# Fitting a helical minibinder to a MOSC domain protein

A protein surface rich in glutamate, glutamine and asparagine is already well served by water. A binder has to replace the hydrogen bonds it displaces while making use of whatever nonpolar surface lies nearby. That is the problem at this site on a bacterial MOSC domain-containing protein.

The target sequence: MHSSSGQIIQINISDGGTPKRPISEAQITPDGLIGDRQRNLKYHGGPERAVCLWSAEIIQTLQNEGHRIEAGSAGENITVAGLVWEQLVPDVQLQLGDTVRLLITDYAAPCRHISRYFSDRRYSRINQKHHPGISRLYARVLAPGTISVGNNVRIV

The starting binder, with 74 residues in three helices: MSAEEEVEALKELQKELREAYRRVAAEYERRGGRSPELKRLMERILKAQSRALLRIVQLGGPEEAPEFMRRFNR

Computed backbone of the complex, before any changes:
């Protein structure tokens, strides 16, 4: 298993809510995924938060704990398997497929709208402050392009 | 074995791994959360789940990936 290399297992978009729903490929621009709309542009979105990423392994851990959460439930755009999530901190860059480059900018704080996916309703389970290394990540787009499910994801 | 048959076998393995994880986690908690052996076993089960997931994606292509992420209870 390559800790610095993984794969896109799901790409998720919505018209402004959660859960985001799967699509097989997406065009990524500095403003995010074409076709995706964020719930509250005041607190979400913009170039520093253009793309949201999360770990398939963390989702599996939560499912094993009894939570009713799936890829896209918490609102991430790109669900990735095969990376050691603790290594993905702000300023780390990711290459997605052949053309797309992302820069991790910040951790994505959860909000109460996703509490329904947690069996105890405690969405702080995925807050970086309380549980380091579990949080979804925001990224800025350094190089745009098209991504598809199955594309390689590597730490640059 | 056909790709479709292998995907189905991997989905069944995922169900078995989930059940095994829950049993080990319950025993781990019953022992006060201090057994290094049970903790390591839970970590190995998670790794096996990840490998199965990646293989399913490899075999099923983009359209198969979302289905197995929805295998939730009831």
């Amino acid at each position: 298993m390559h800790s610095s290399s993984g794969q896109i297992i799901q790409i998720n978009i919505s018209d402004g809510g959660t859960p985001k729903r799967p699509i097989s490929e997406a065009q990524i621009t500095p403003d995010g995924l074409i076709g995706d709309r964020q719930r509250n542009l005041k607190y979400h979105g913009g170039p520093e938060r253009a793309v949201c990423l999360w770990s398939a392994e963390i989702i599996q851990t939560l499912q094993n704990e009894g939570h009713r959460i799936e890829a896209g439930s918490a609102g991430e755009n790109i669900t990735v398997a095969g990376l050691v999530w603790e290594q993905l901190v702000p300023d780390v860059q990711l290459q997605l497929g052949d053309t797309v480059r992302l820069l991790i900018t910040d951790y994505a704080a959860p909000c109460r709208h996703i509490s329904r996916y947690f069996s105890d309703r405690r969405y702080s389970r995925i807050n970086q402050k309380h549980h380091p290394g579990i949080s979804r990540l925001y990224a800025r787009v350094l190089a745009p392009g098209t991504i598809s499910v199955g594309n390689n994801v590597r730490i640059v | 074995m056909s790709a479709e048959e292998e995907v189905e076998a991997l989905k069944e393995l995922q169900k078995e791994l989930r059940e095994a994880y829950r049993r080990v986690a319950a025993e781990y908690e019953r022992r006060g959360g201090r057994s290094p052996e049970l903790k390591r076993l839970m970590e190995r089960i998670l790794k096996a789940q990840s490998r199965a997931l990646l293989r399913i994606v490899q075999l099923g292509g983009p359209e198969e990936a979302p289905e197995f992420m929805r295998r939730f209870n009831r």

All structures and outcomes here are computed predictions, not laboratory measurements. In each trial, a script mutates the best design so far, called the baseline, and the variant is compared with it.

## Trial 1: Arg22 to Thr

Arg22, in the binder's first helix, hydrogen bonds to the backbone of target Gln63. Replacing it with threonine gives a predicted loss. The variant cannot be placed reliably on the target, so the reason is uncertain, but threonine is probably too short to reach that backbone.

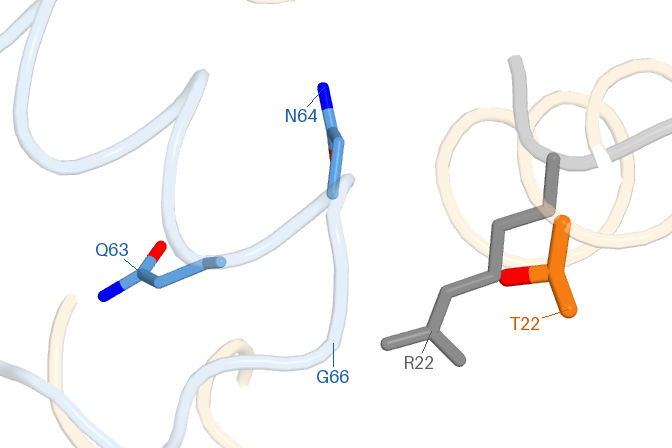
Arg22 to Thr, with the old side chain in gray, the new one in orange, and target Gln63, Asn64 and Gly66 in blue. The close-ups each come from a single predicted structure, whose polar contacts are dashed; a bond that most other predictions lack is treated as absent in the text.

## Trial 2: Arg71 to Tyr

In the binder's third helix, Arg71 has no lasting contact with the target. Tyrosine leaves the prediction about level and is not kept. The ring does rest against target Gln63 and Arg68, a reminder that added contact need not improve a design.

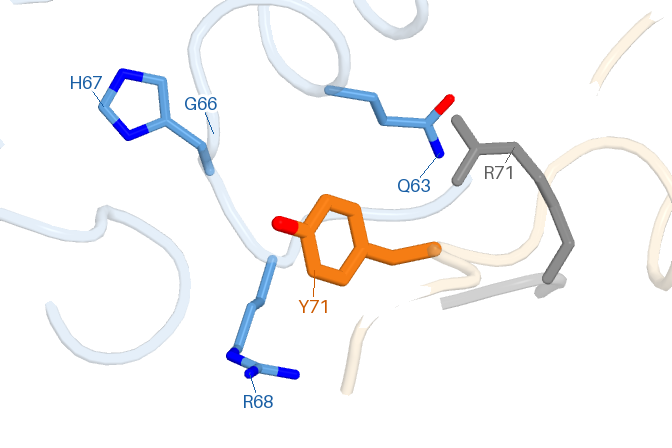
Arg71 to Tyr near target Gln63 and Arg68, with the old binder overlaid on the new pose.

## Trial 3: Arg70 to His

Neighboring binder residue Arg70 also lacks a steady partner. Histidine here brings a predicted loss and leaves the binder's placement uncertain. The contacts do not explain why.

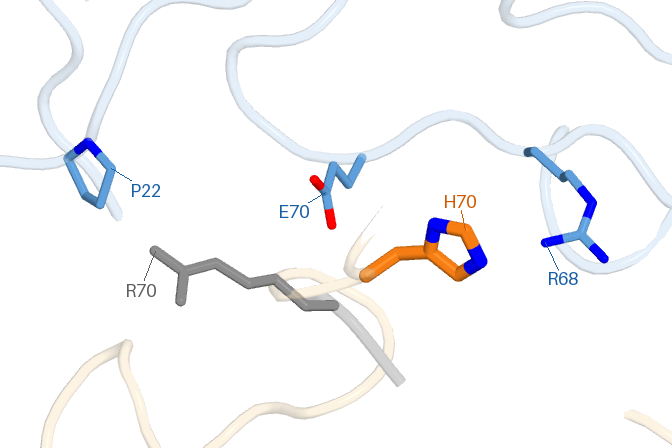
Arg70 to His beside target Pro22, Arg68 and Glu70.

## Trial 4: Phe72 to Trp

Binder Phe72, another third-helix residue without a stable contact, becomes the larger tryptophan. The prediction hardly moves, so the starting design remains the baseline. Tryptophan finds no partner either. Elsewhere, binder Asn73 gains a hydrogen bond to target Glu70 while binder Arg18 stops leaning on target Asn64, changes that may offset each other.

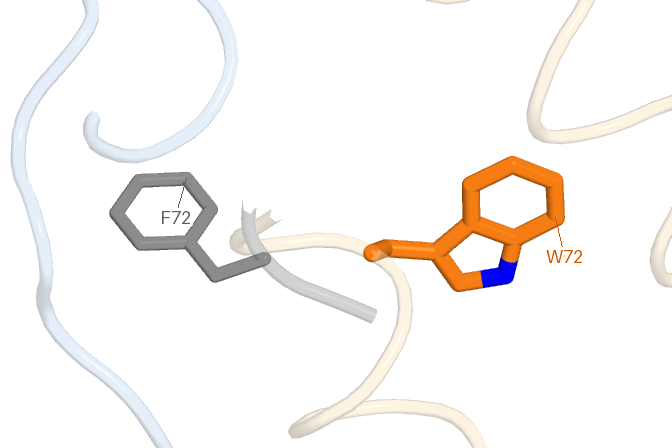
Phe72 to Trp, with the old binder overlaid on the new pose.

## Trial 5: Gln14 to Asn and Leu54 to Ile

Binder Gln14, in the first helix, only grazes target Gln60, while Leu54, in the second, sits against target Gln7 and Ala81. Shortening the first to asparagine and changing the second to isoleucine produces a predicted gain. Both mutations enter the baseline.

Asn14 has no steady contact, and Ile54 retains only Ala81. The binder shifts, bringing its Ala65 against target Ile9 and its Asn73 against target Arg68, while its Arg18 loses packing with target Asn64. The new seating may explain the benefit, but neither mutation can be credited alone.

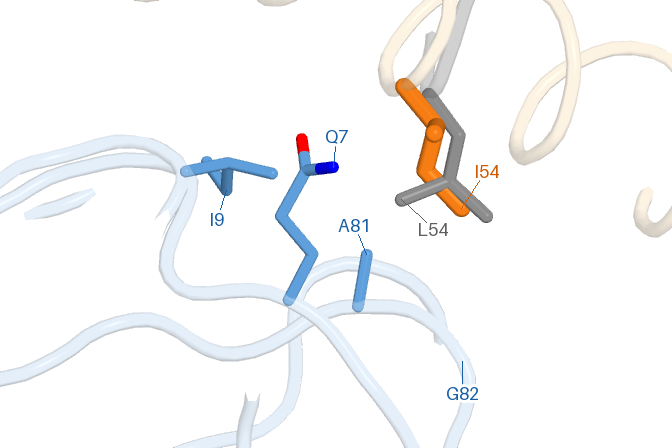
Leu54 to Ile near target Gln7, Ile9 and Ala81.

## Trial 6: Met69 to Phe

Met69, in the binder's third helix, touches target Ile59 and hydrogen bonds through its own backbone to target Gln63. Phenylalanine delivers a large predicted gain and is carried forward.

Both interactions survive, and the ring also meets target Ala56, Glu70 and Ala71. In the first helix, binder Arg18 gains a hydrogen bond to target Asn64, and binder Arg22 gains one to that residue's backbone. A flat, rigid ring probably fills this partly nonpolar patch better than flexible methionine does.

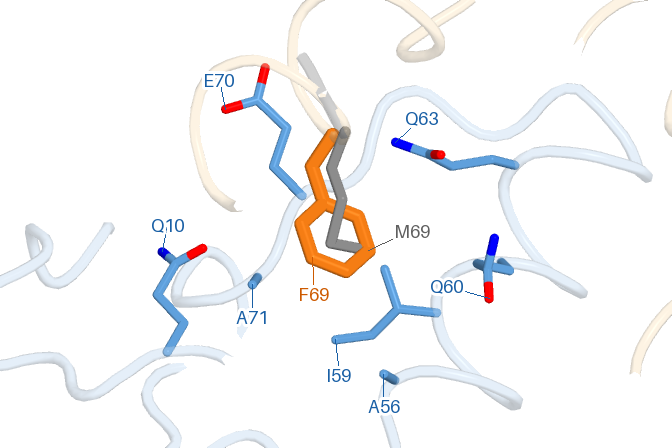
Met69 to Phe among target Ala56, Ile59, Gln63, Glu70 and Ala71.

## Trial 7: Leu53 to His

Leu53, in the binder's second helix, makes a hydrophobic contact with target Ile9. With histidine, the result is a large predicted loss.

His53 still touches Ile9 and adds a hydrogen bond to target Gln10. However, the binder shifts, and its Arg18 loses hydrogen bonds to target Gln63 and Asn64. A polar ring seems a poor substitute for leucine here, despite new contacts elsewhere with target Gln7 and Gln60.

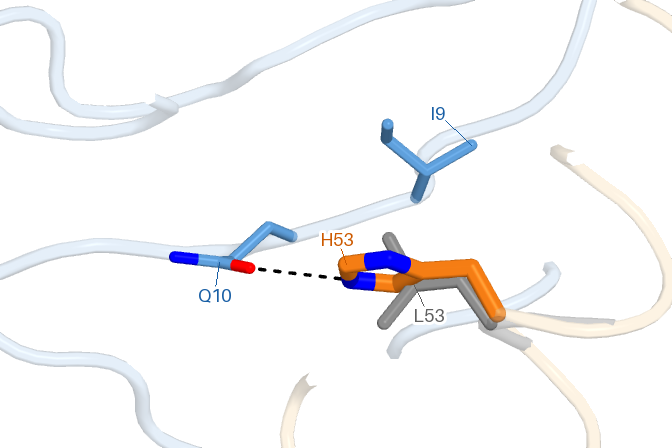
Leu53 to His near target Ile9 and Gln10, with the old binder overlaid on the new pose.

## Trial 8: Phe69 to Trp and Arg70 to Tyr

Binder Phe69 lies among target Ala56, Ile59, Glu70 and Ala71, and binder Arg70 now touches Glu70 too. Changing them to tryptophan and tyrosine causes a large predicted loss.

Trp69 keeps Glu70 and Ala71 but gives up Ala56, Ile59 and its backbone hydrogen bond to target Gln63. Tyr70 only brushes Glu70. Tryptophan may be too bulky for the patch, though the two mutations' effects cannot be separated.

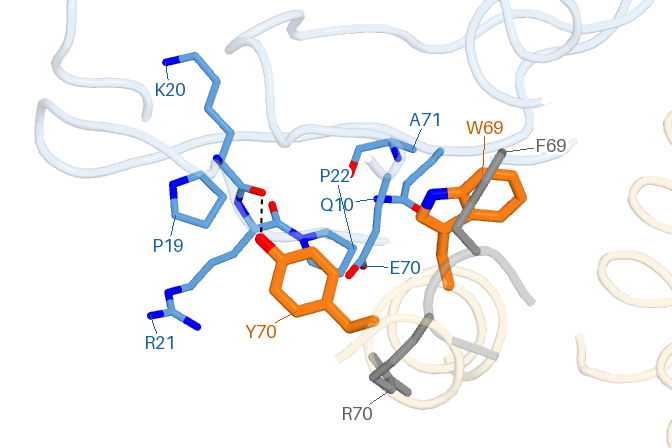
Phe69 to Trp and Arg70 to Tyr near target Pro22, Glu70 and Ala71.

## Trial 9: Leu53 to Phe

Binder Leu53, resting on target Ile9, now becomes a nonpolar aromatic residue. A large predicted loss follows. Phe53 reaches target Ala56 as well as Ile9, but binder Val57 loses Ile9 and binder Arg18 loses target Gln63. The wider side chain probably makes room for itself at the expense of other contacts.

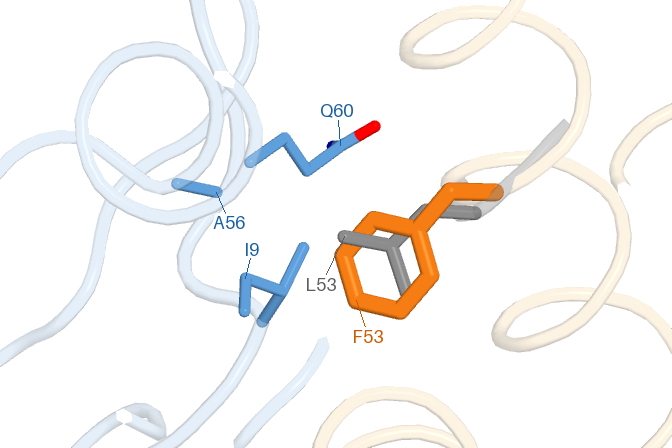
Leu53 to Phe beside target Ile9, Ala56 and Gln60.

## Trial 10: Leu53 to Arg

The same binder leucine, still against target Ile9, is exchanged for long, positively charged arginine. The predicted loss is large. Arg53 touches target Ile9, Val149 and Gly150, but the binder adopts a different pose. Together with histidine and phenylalanine, this suggests that the position needs both nonpolar character and a compact shape.

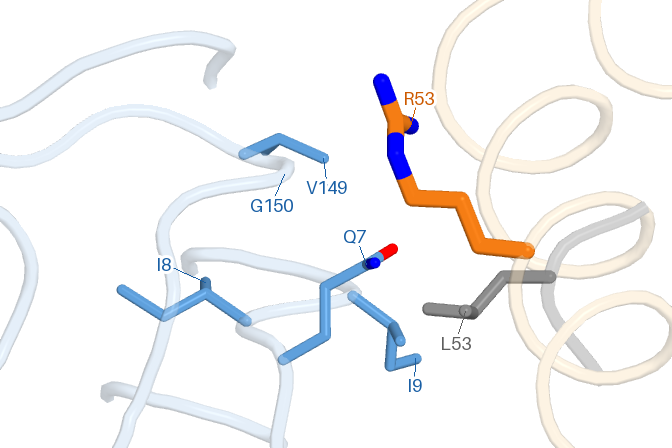
Leu53 to Arg near target Ile9, Val149 and Gly150, with the old binder overlaid on the new pose.

## Trial 11: Asn73 to Asp

Asn73, at the end of the binder's third helix, touches target Arg68 and Glu70 and hydrogen bonds to Glu70 and the backbone of target Ile69. Aspartate, nearly identical in shape, gives a predicted loss.

None of those contacts persists. Aspartate lacks the amide's hydrogen bond donor, and its negative charge is probably unwelcome beside Glu70.

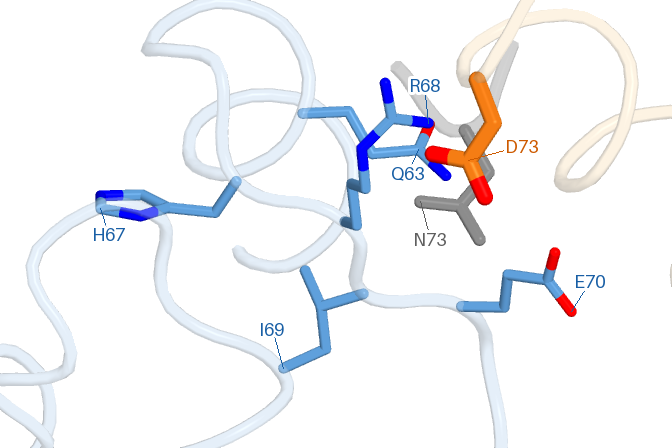
Asn73 to Asp beside target Arg68, Ile69 and Glu70.

## Trial 12: Leu46 to Val

In the binder's second helix, Leu46 lies against target Glu57, Gln60 and Thr61. Trimming it to valine yields a predicted gain, and the mutation joins the baseline.

Val46 keeps Glu57 and Thr61 but releases Gln60, which now hydrogen bonds to the backbone of binder Ser50. The smaller side chain may make room for that bond, apparently outweighing a lost one between binder Arg18 and target Gln63.

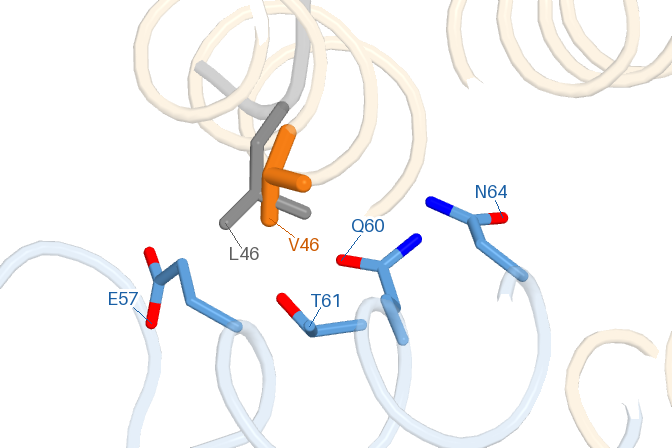
Leu46 to Val near target Glu57, Gln60 and Thr61.

## Trial 13: Pro62 to Trp

Pro62, early in the binder's third helix, contacts target Ser24 and Val149. Swapping in tryptophan makes little predicted difference, so proline stays. The larger ring keeps both partners and adds target Pro22 and Ile23. The contacts do not show why this brings no benefit.

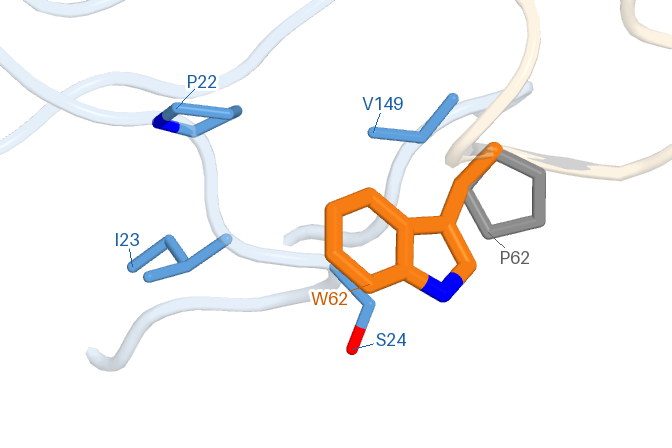
Pro62 to Trp beside target Pro22, Ile23, Ser24 and Val149.

## Trial 14: Tyr21 to Leu and Phe69 to Glu

Tyr21, in the binder's first helix, leans on target Asn64, while binder Phe69 now covers target Ile59, Glu70 and Ala71. Substituting leucine and glutamate leads to a large predicted loss.

No dependable bound arrangement emerges. A negative charge between Ile59 and the acidic Glu70 is a plausible cause, but removing the tyrosine may also contribute.

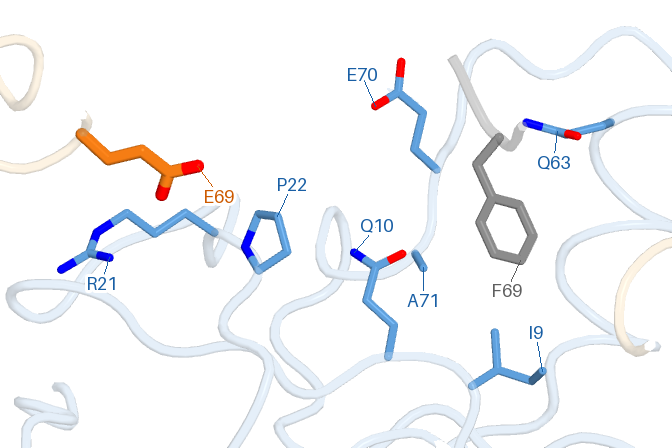
Phe69 to Glu near target Gln63, Glu70 and Ala71, with the variant overlaid on the earlier design's pose.

## Trial 15: Phe69 to Lys

Here binder Phe69 changes alone, with lysine replacing the ring that meets target Ile59, Glu70 and Ala71. The outcome is a large predicted loss.

Lys69 holds no steady contact, even with the oppositely charged Glu70. The binder shifts, its Ala65 leaving target Ile9 and its Pro66 leaving target Gln10 and Pro22. The ring's packing seems to anchor this stretch of helix.

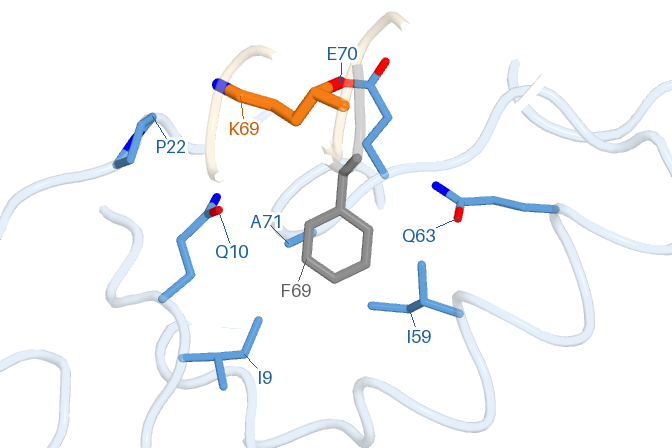
Phe69 to Lys near target Ile59, Gln63, Glu70 and Ala71.

## Trial 16: Phe68 to Thr and Phe69 to Gln

Binder Phe68 makes only glancing contact with target Gln60, while Phe69 occupies the patch around target Ile59. Turning both into neutral polar residues results in a predicted loss, and the baseline stands.

Neither new residue stays in contact with the target. The binder shifts, and its Pro62 separates from target Ser24 and Val149. This fits a need for the ring at position 69, although the share due to Thr68 is unknown.

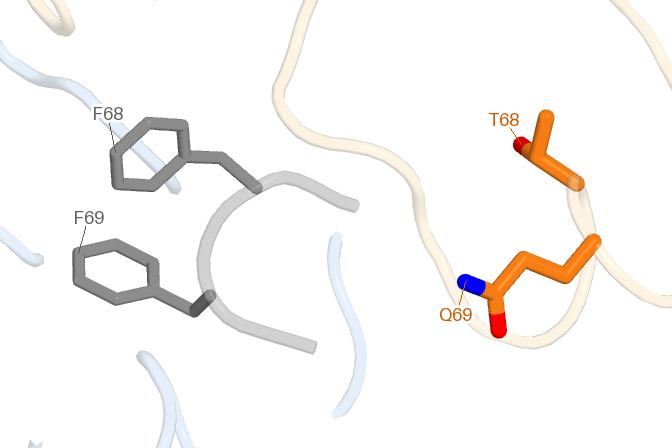
Phe68 to Thr and Phe69 to Gln, with the old binder overlaid on the new pose.

## The resulting design

The best design carries Gln14 to Asn, Leu46 to Val, Leu54 to Ile and Met69 to Phe. It shows a large predicted gain over the start, with a confidently modelled interface.

Its sequence: MSAEEEVEALKELNKELREAYRRVAAEYERRGGRSPELKRLMERIVKAQSRALIRIVQLGGPEEAPEFFRRFNR

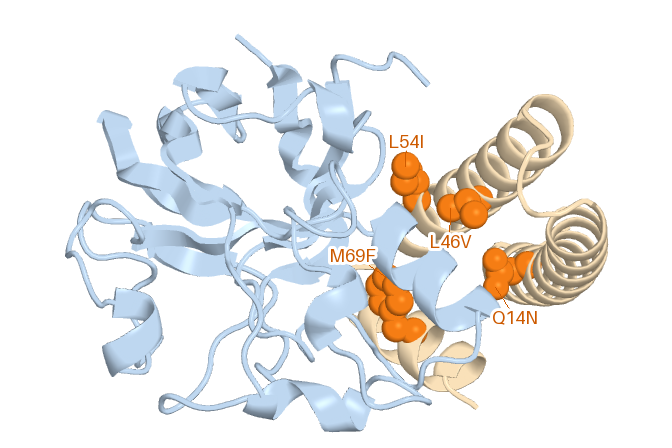
The whole final complex, with the target in pale blue, the binder in pale orange and the mutated side chains as orange spheres.

## What this target wants from a binder

The predictions favor nonpolar side chains of well-matched size. The clearest case is phenylalanine at binder position 69, against target Ile59, Glu70 and Ala71. They also favor leucine at 53 against target Ile9, and valine over leucine at 46 against target Glu57 and Thr61. Isoleucine at 54 touches target Ala81, though its support comes only from a paired mutation.

Around this packing, the predictions favor keeping hydrogen bond donors: a long arginine at binder position 22 for the backbone of target Gln63 and Asn64, and a neutral asparagine at 73 for target Ile69 and Glu70. Binder Arg18, Gln49 and Ser50 add further hydrogen bonds but are untested by mutation.

The changes they disfavor are charged or polar residues at binder position 69, and possibly tryptophan there, along with rings or arginine at 53, threonine at 22, histidine at 70 and aspartate at 73. Tryptophan at 62 or 72 and tyrosine at 71 offer no clear predicted benefit. At this site, a side chain that suits the seating of the whole binder appears to matter more than one that simply touches more of the target.